Q: What surface does this nanobody cover on its target, a phosphoribosylpyrophosphate synthetase from Bacteroidota?
The target sequence, possibly a single domain, is MKNYDTLSEAINDLISNGYTYDFNLHQDCIKCASISIEIHPEDFEVDEFYRFEGMSSTDDNSILYAISSKNGIKGLLVDAYGVYSENLNEKMIQKLKMKH
The starting nanobody is QVQLQESGGGLVQAGGSLRLSCAASGITVKGKVMAWYRQTPGKQRERIAIIFPNGSADYVDSVKGRFTISRDDAKNTMYLQMNSLIPEDTAVYYCNLNDEVNRISIEFWGRGTQVTVSS

Structure prediction before any mutation:
Amino acid sequence: MKNYDTLSEAINDLISNGYTYDFNLHQDCIKCASISIEIHPEDFEVDEFYRFEGMSSTDDNSILYAISSKNGIKGLLVDAYGVYSENLNEKMIQKLKMKH
Amino acid sequence: QVQLQESGGGLVQAGGSLRLSCAASGITVKGKVMAWYRQTPGKQRERIAIIFPNGSADYVDSVKGRFTISRDDAKNTMYLQMNSLIPEDTAVYYCNLNDEVNRISIEFWGRGTQVTVSS
């Protein structure tokens, strides 16, 4: 298990380990805007995740996911504030290992 | 200096085939996403095929079943096999490589190769 002090430290280290794509969270998939694709839950895996607490506000909380896809790209997904997690379908909740 | 060089274009009769090549220099293609685009005068470039590091591919409907994108990472080259060509396939075909470096997407483009399909 790696121990990171900040979100930026974690992002930089994971990029150096090959997680170079930037993913965005959607209700039923993740998307990579730079190459205009979407990846559904059956086609990606969460390799690692990290939770960061900011200045003791829920608006400062974030979860960083290191994700590998079946098509061979690796990237990062930042879920800030948890807003998108409330709109996720069941497959996405299970894939992102979101436990209450 | 990164360069992408397309080859294999030309004039072909409808129903014919062509094989396009895109040779890369100054960058290693292994692990990177590559694509073929095409453009007709007065229109925007259209991505027609994309190939991922593992060799899997996606296509637009208009070429599905007729075109096959492939890669040979050992030769640092991408290909487009174009079968059952129709006049609507007439365009300049461009090689594209996406490199994600430090959260920055950097695209490289070839100069293009003309494909002309006569009826």

A: It covers a patch of helix, strand and loop, with the target's I15, Y21, I35, I37 and I73 offering hydrophobic surface. The binder's CDR2 lies against I37 and the stretch from K70 to I73, while CDR3 meets I15, T20, Y21, S34 and I35. Numbering runs sequentially along each chain, without an antibody scheme. The structures and binding effects described here, however plausible, are computed and not measured.

Q: Each design alters the template, meaning the best binder so far. Does the N98H variant hold onto the target as well as the starting one?

A: Yes, and it is predicted to hold even better. In CDR3, N98 packs against the target's I35. Histidine keeps that contact and adds a hydrogen bond to the backbone of S34, although the binder's V33 loses touch with Y21. A ring that can both pack and hydrogen-bond seems to suit this spot. N98H enters the template.

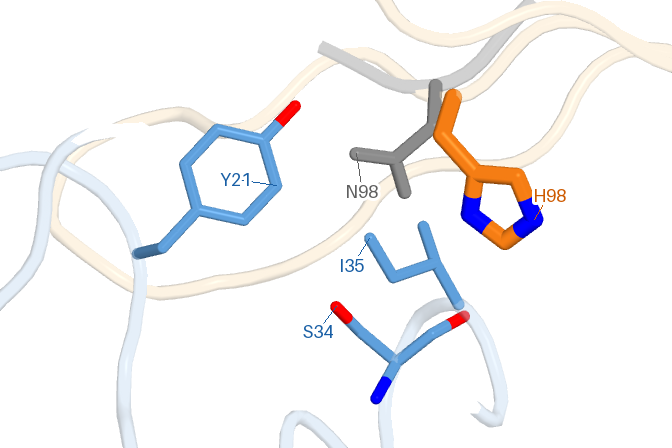
N98H beside the target's Y21, S34 and I35, with the old side chain gray, the new one orange and target residues blue. These views use one predicted model apiece and draw its polar contacts as dashes; the description keeps to bonds found in a majority of the models.

Q: Can you tell me whether N102D damages the interface?

A: No, predicted binding holds. This CDR3 asparagine only grazes the target's I15 and T20, and aspartate makes no lasting contact, so there seems little to lose. The template keeps N102.

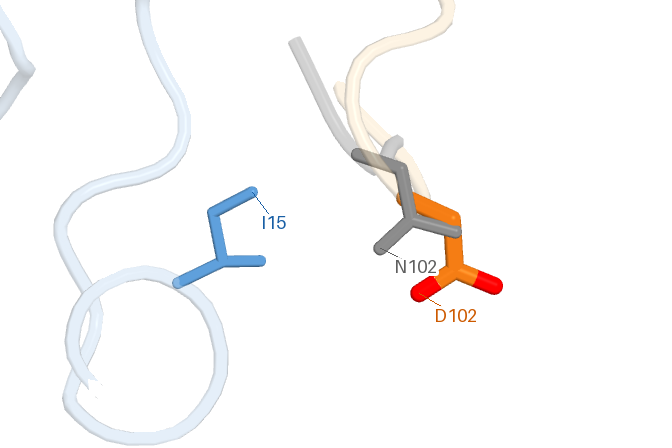
N102D near the target's I15.

Q: Assess whether S105A harms binding.

A: It doesn't; modelled binding is stable. S105 in CDR3 rests on the target's S34, which alanine only brushes. Meanwhile the binder's H98 picks up packing on S34, and P53 on G72. The hydroxyl appears dispensable, but the template is unchanged.

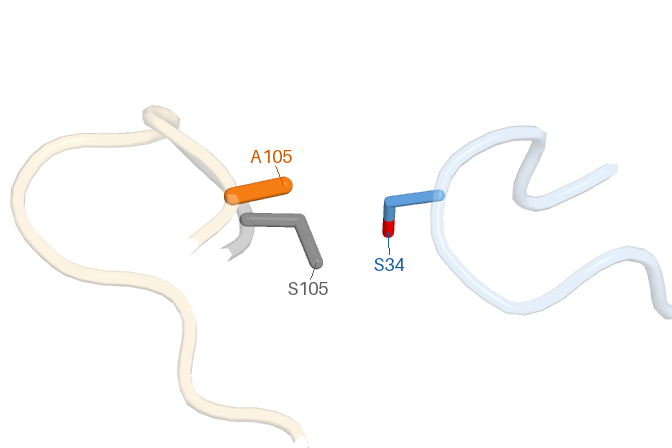
S105A beside the target's S34.

Q: Is binding better after P53F, or not?

A: Not better; it is predicted to be worse. P53 in CDR2 sits against the target's I73, and with phenylalanine no reliable bound arrangement emerges. The larger ring may not fit, or the loop may need proline's rigidity. Proline stays.

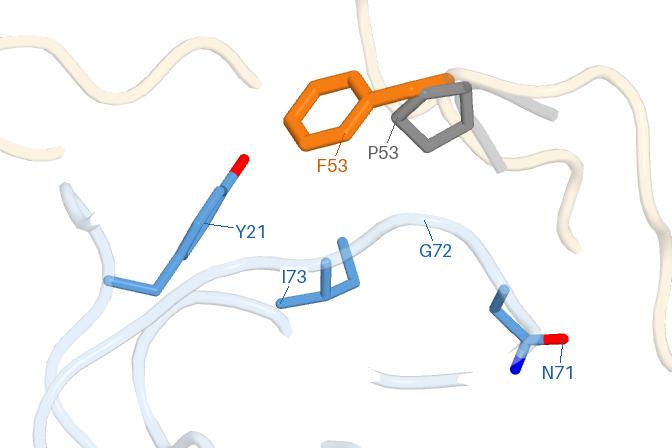
P53F with the target's Y21, N71, G72 and I73.

Q: In which direction, if any, does H98D move binding?

A: Downward: computed binding deteriorates. Histidine packs on the target's I35 and bonds to the S34 backbone, whereas the aspartate design has no dependable placement. A short, charged side chain is probably a poor partner for isoleucine. H98 remains.

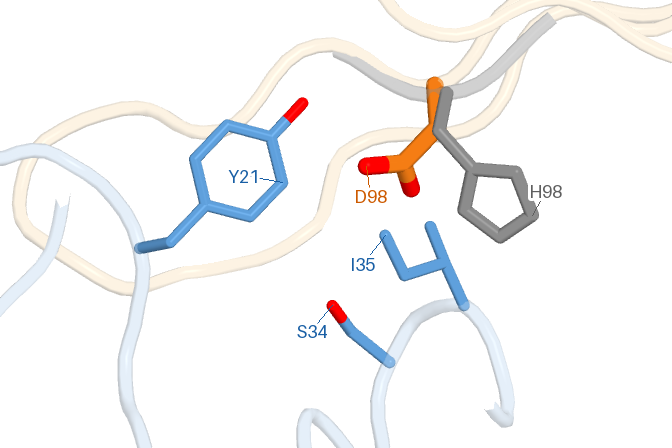
H98D with the target's Y21, S34 and I35.

Q: How does E100K stack up against the template?

A: Behind it, by prediction. E100 in CDR3 lies against the target's Y21 and hydrogen-bonds to S34. With lysine, the complex is too uncertain to read. Reversing the charge also swaps a hydrogen-bond acceptor for a donor, which plausibly disrupts the link to S34. Glutamate is kept.

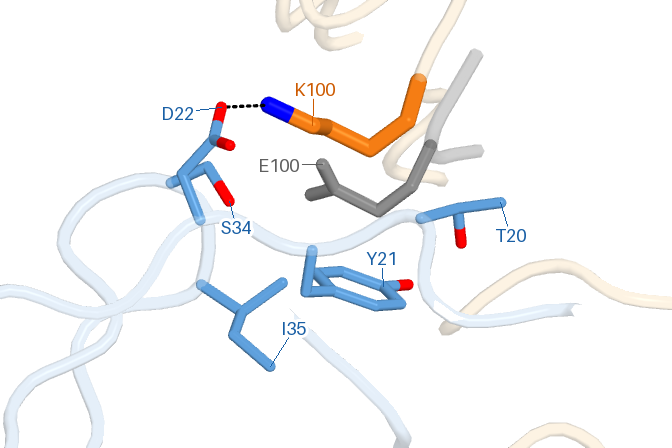
E100K among the target's T20, Y21, D22, S34 and I35.

Q: Does the G55D variant hold on as well as before?

A: Yes, and better still in the prediction. Neither glycine nor aspartate at this CDR2 position touches the target consistently, but the binder's F52 gains packing on I73, and P53 on G72. The effect looks indirect, perhaps because replacing a flexible glycine steadies the loop. G55D joins N98H in the template.

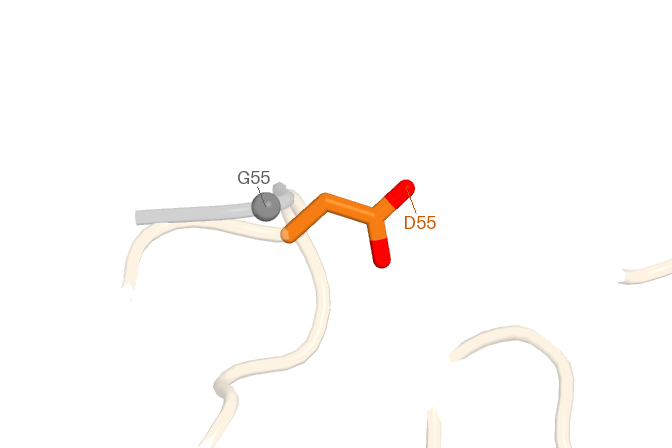
G55D, with no target residue close enough to be drawn.

Q: Would E107D damage the interface?

A: No, it is expected to benefit binding. E107 in CDR3 has no persistent target contact, and the shorter aspartate just skims S34. The binder's H98, however, gains packing on the target's Y21 and S34. Shortening the side chain without changing its charge may let CDR3 settle closer. E107D is carried forward too.

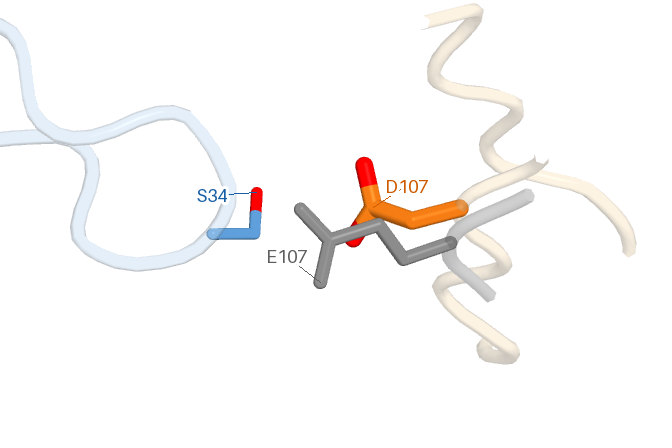
E107D near the target's S34.

Q: Assess whether K30R hurts binding.

A: It doesn't; predicted binding is steady. Lysine and arginine are both positive, and neither engages the target in a sustained way from this CDR1 position. The template retains K30.

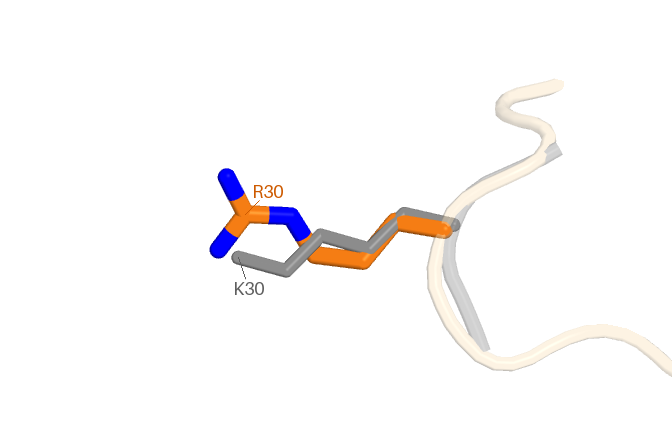
K30R, with no target residue within drawing range.

Q: Does P53Q make binding better, or not?

A: It does not; the prediction is far worse. Proline lies against the target's G72 and I73, while the glutamine design finds no convincing way to dock. A flexible, polar side chain presumably replaces neither proline's compact nonpolar surface nor its restraint on the backbone. The substitution is dropped.

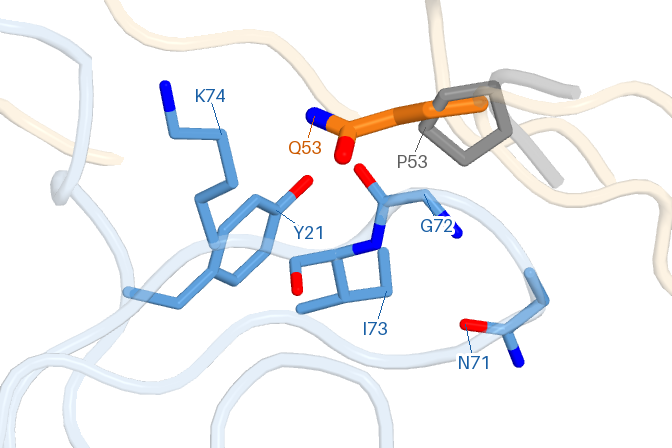
P53Q laid onto the earlier design's pose, with the target's Y21, N71, G72, I73 and K74.

Q: Which way does binding shift with N54I?

A: Neither way, as modelled. N54 in CDR2 hydrogen-bonds to the target's K70 backbone, pairs backbone to backbone with N71, and packs on N71. Isoleucine keeps only the packing, but the binder's S56 gains a hydrogen bond to N71, which may compensate. Asparagine stays.

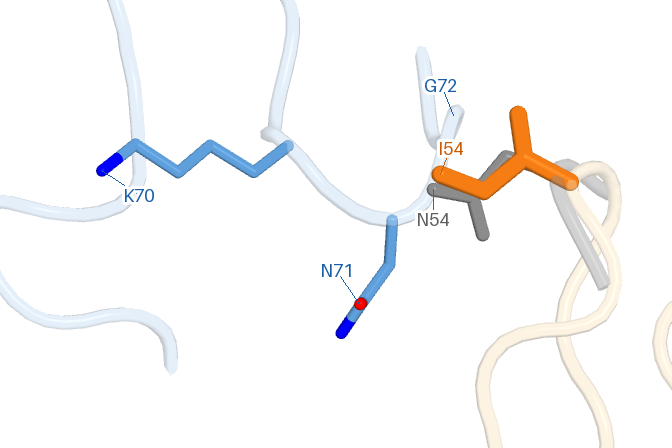
N54I beside the target's K70, N71 and G72.

Q: How does P53V compare with the template?

A: It falls behind in predicted binding. Valine keeps proline's contact with the target's G72 but misses I73, and the binder's N54 loses its backbone pairing with N71. Since even a small hydrophobic replacement falls short, proline's ring probably matters for the shape of the loop. P53 is retained.

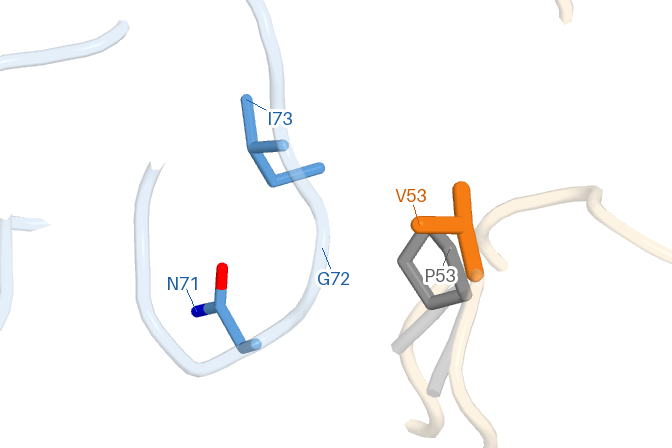
P53V with the target's N71, G72 and I73.

Q: Does the N54E variant keep the same hold on the target?

A: No, it is predicted to hold less well. Glutamate preserves the backbone pairing with the target's N71 and packs on N71 and G72, but loses the bond to the K70 backbone. Isoleucine loses that bond without penalty, so the difference may be the missing help from the binder's S56, or a negative charge next to its D55. The template keeps N54.

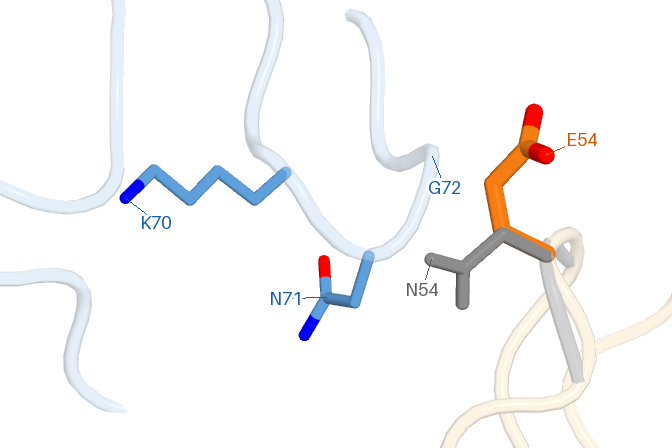
N54E beside the target's K70, N71 and G72.

Q: Can you tell me whether R103T weakens the interface?

A: No, binding is expected to hold. R103 in CDR3 leans on the target's I15. Threonine does too, and adds packing and a backbone-to-backbone hydrogen bond with T20. These bring no clear gain, though the result suggests that arginine's charge is not essential. R103 stays.

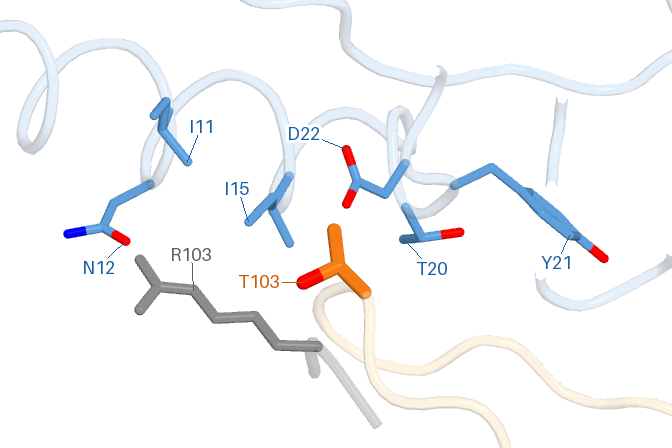
R103T among the target's I11, N12, I15, T20, Y21 and D22.

Q: Assess whether H98F damages binding.

A: It does; predicted binding suffers badly. In the current template, histidine packs on the target's Y21, S34 and I35, and phenylalanine touches the same residues, so the contacts do not explain the drop. Histidine's smaller, polar ring may simply fit better. It is kept.

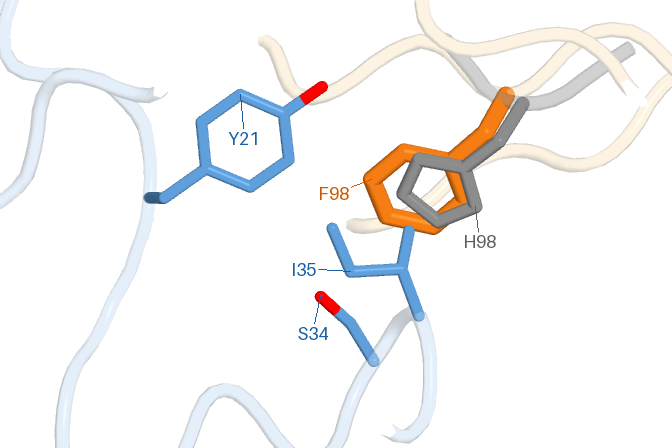
H98F with the target's Y21, S34 and I35.

Q: Is binding better after P53W, or not?

A: No, it is computed to be far worse. Proline's packing on the target's G72 and I73 gives way to a complex with no trustworthy arrangement. Tryptophan's bulk probably adds crowding to the loss of proline's rigidity. The template is unchanged.

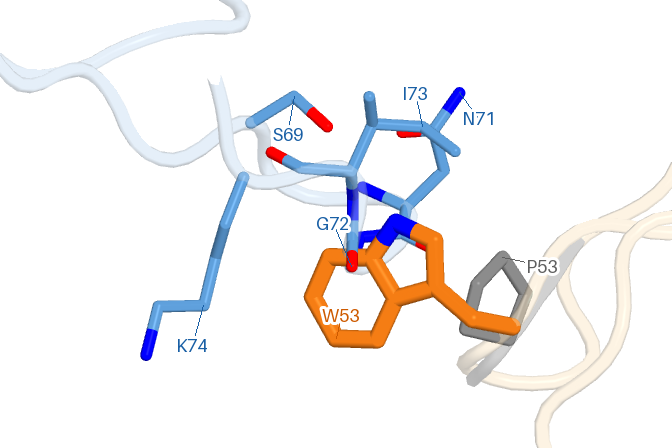
P53W laid onto the earlier design's pose, with the target's S69, N71, G72, I73 and K74.

Q: Which design is best overall?

A: The one combining N98H, G55D and E107D. Its predicted binding is far better than that of the starting nanobody, though the modelled interface is only moderately certain.
Its sequence is QVQLQESGGGLVQAGGSLRLSCAASGITVKGKVMAWYRQTPGKQRERIAIIFPNDSADYVDSVKGRFTISRDDAKNTMYLQMNSLIPEDTAVYYCNLHDEVNRISIDFWGRGTQVTVSS

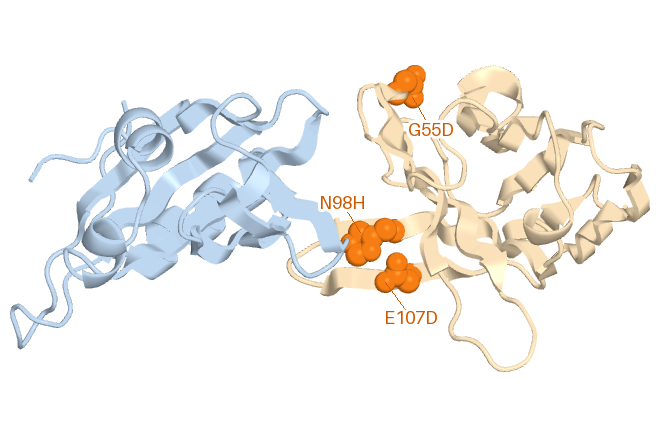
The whole final complex, with the target pale blue, the binder pale orange and the side chains that differ from the start as orange spheres.

Q: What does this target want from a binder?

A: Around the target's Y21, S34 and I35, the predictions favor histidine at binder position 98 for packing, and glutamate at 100 to lie on T20 and Y21 and bond to S34. Along the target's K70 to I73, they favor proline at 53 and either asparagine or isoleucine at 54. The binder's V33 and F52 supply hydrophobic contact and framework R47 bonds to the backbone of I35 and S36, but these positions are untested. Arginine or threonine at 103 covers the target's I15.

Aspartate is favored at binder positions 55 and 107, apparently by helping other residues pack, while 30, 102 and 105 tolerate the substitutions tried. The predictions argue against replacing P53, especially with glutamine or tryptophan, and against aspartate or phenylalanine at 98, lysine at 100 and glutamate at 54.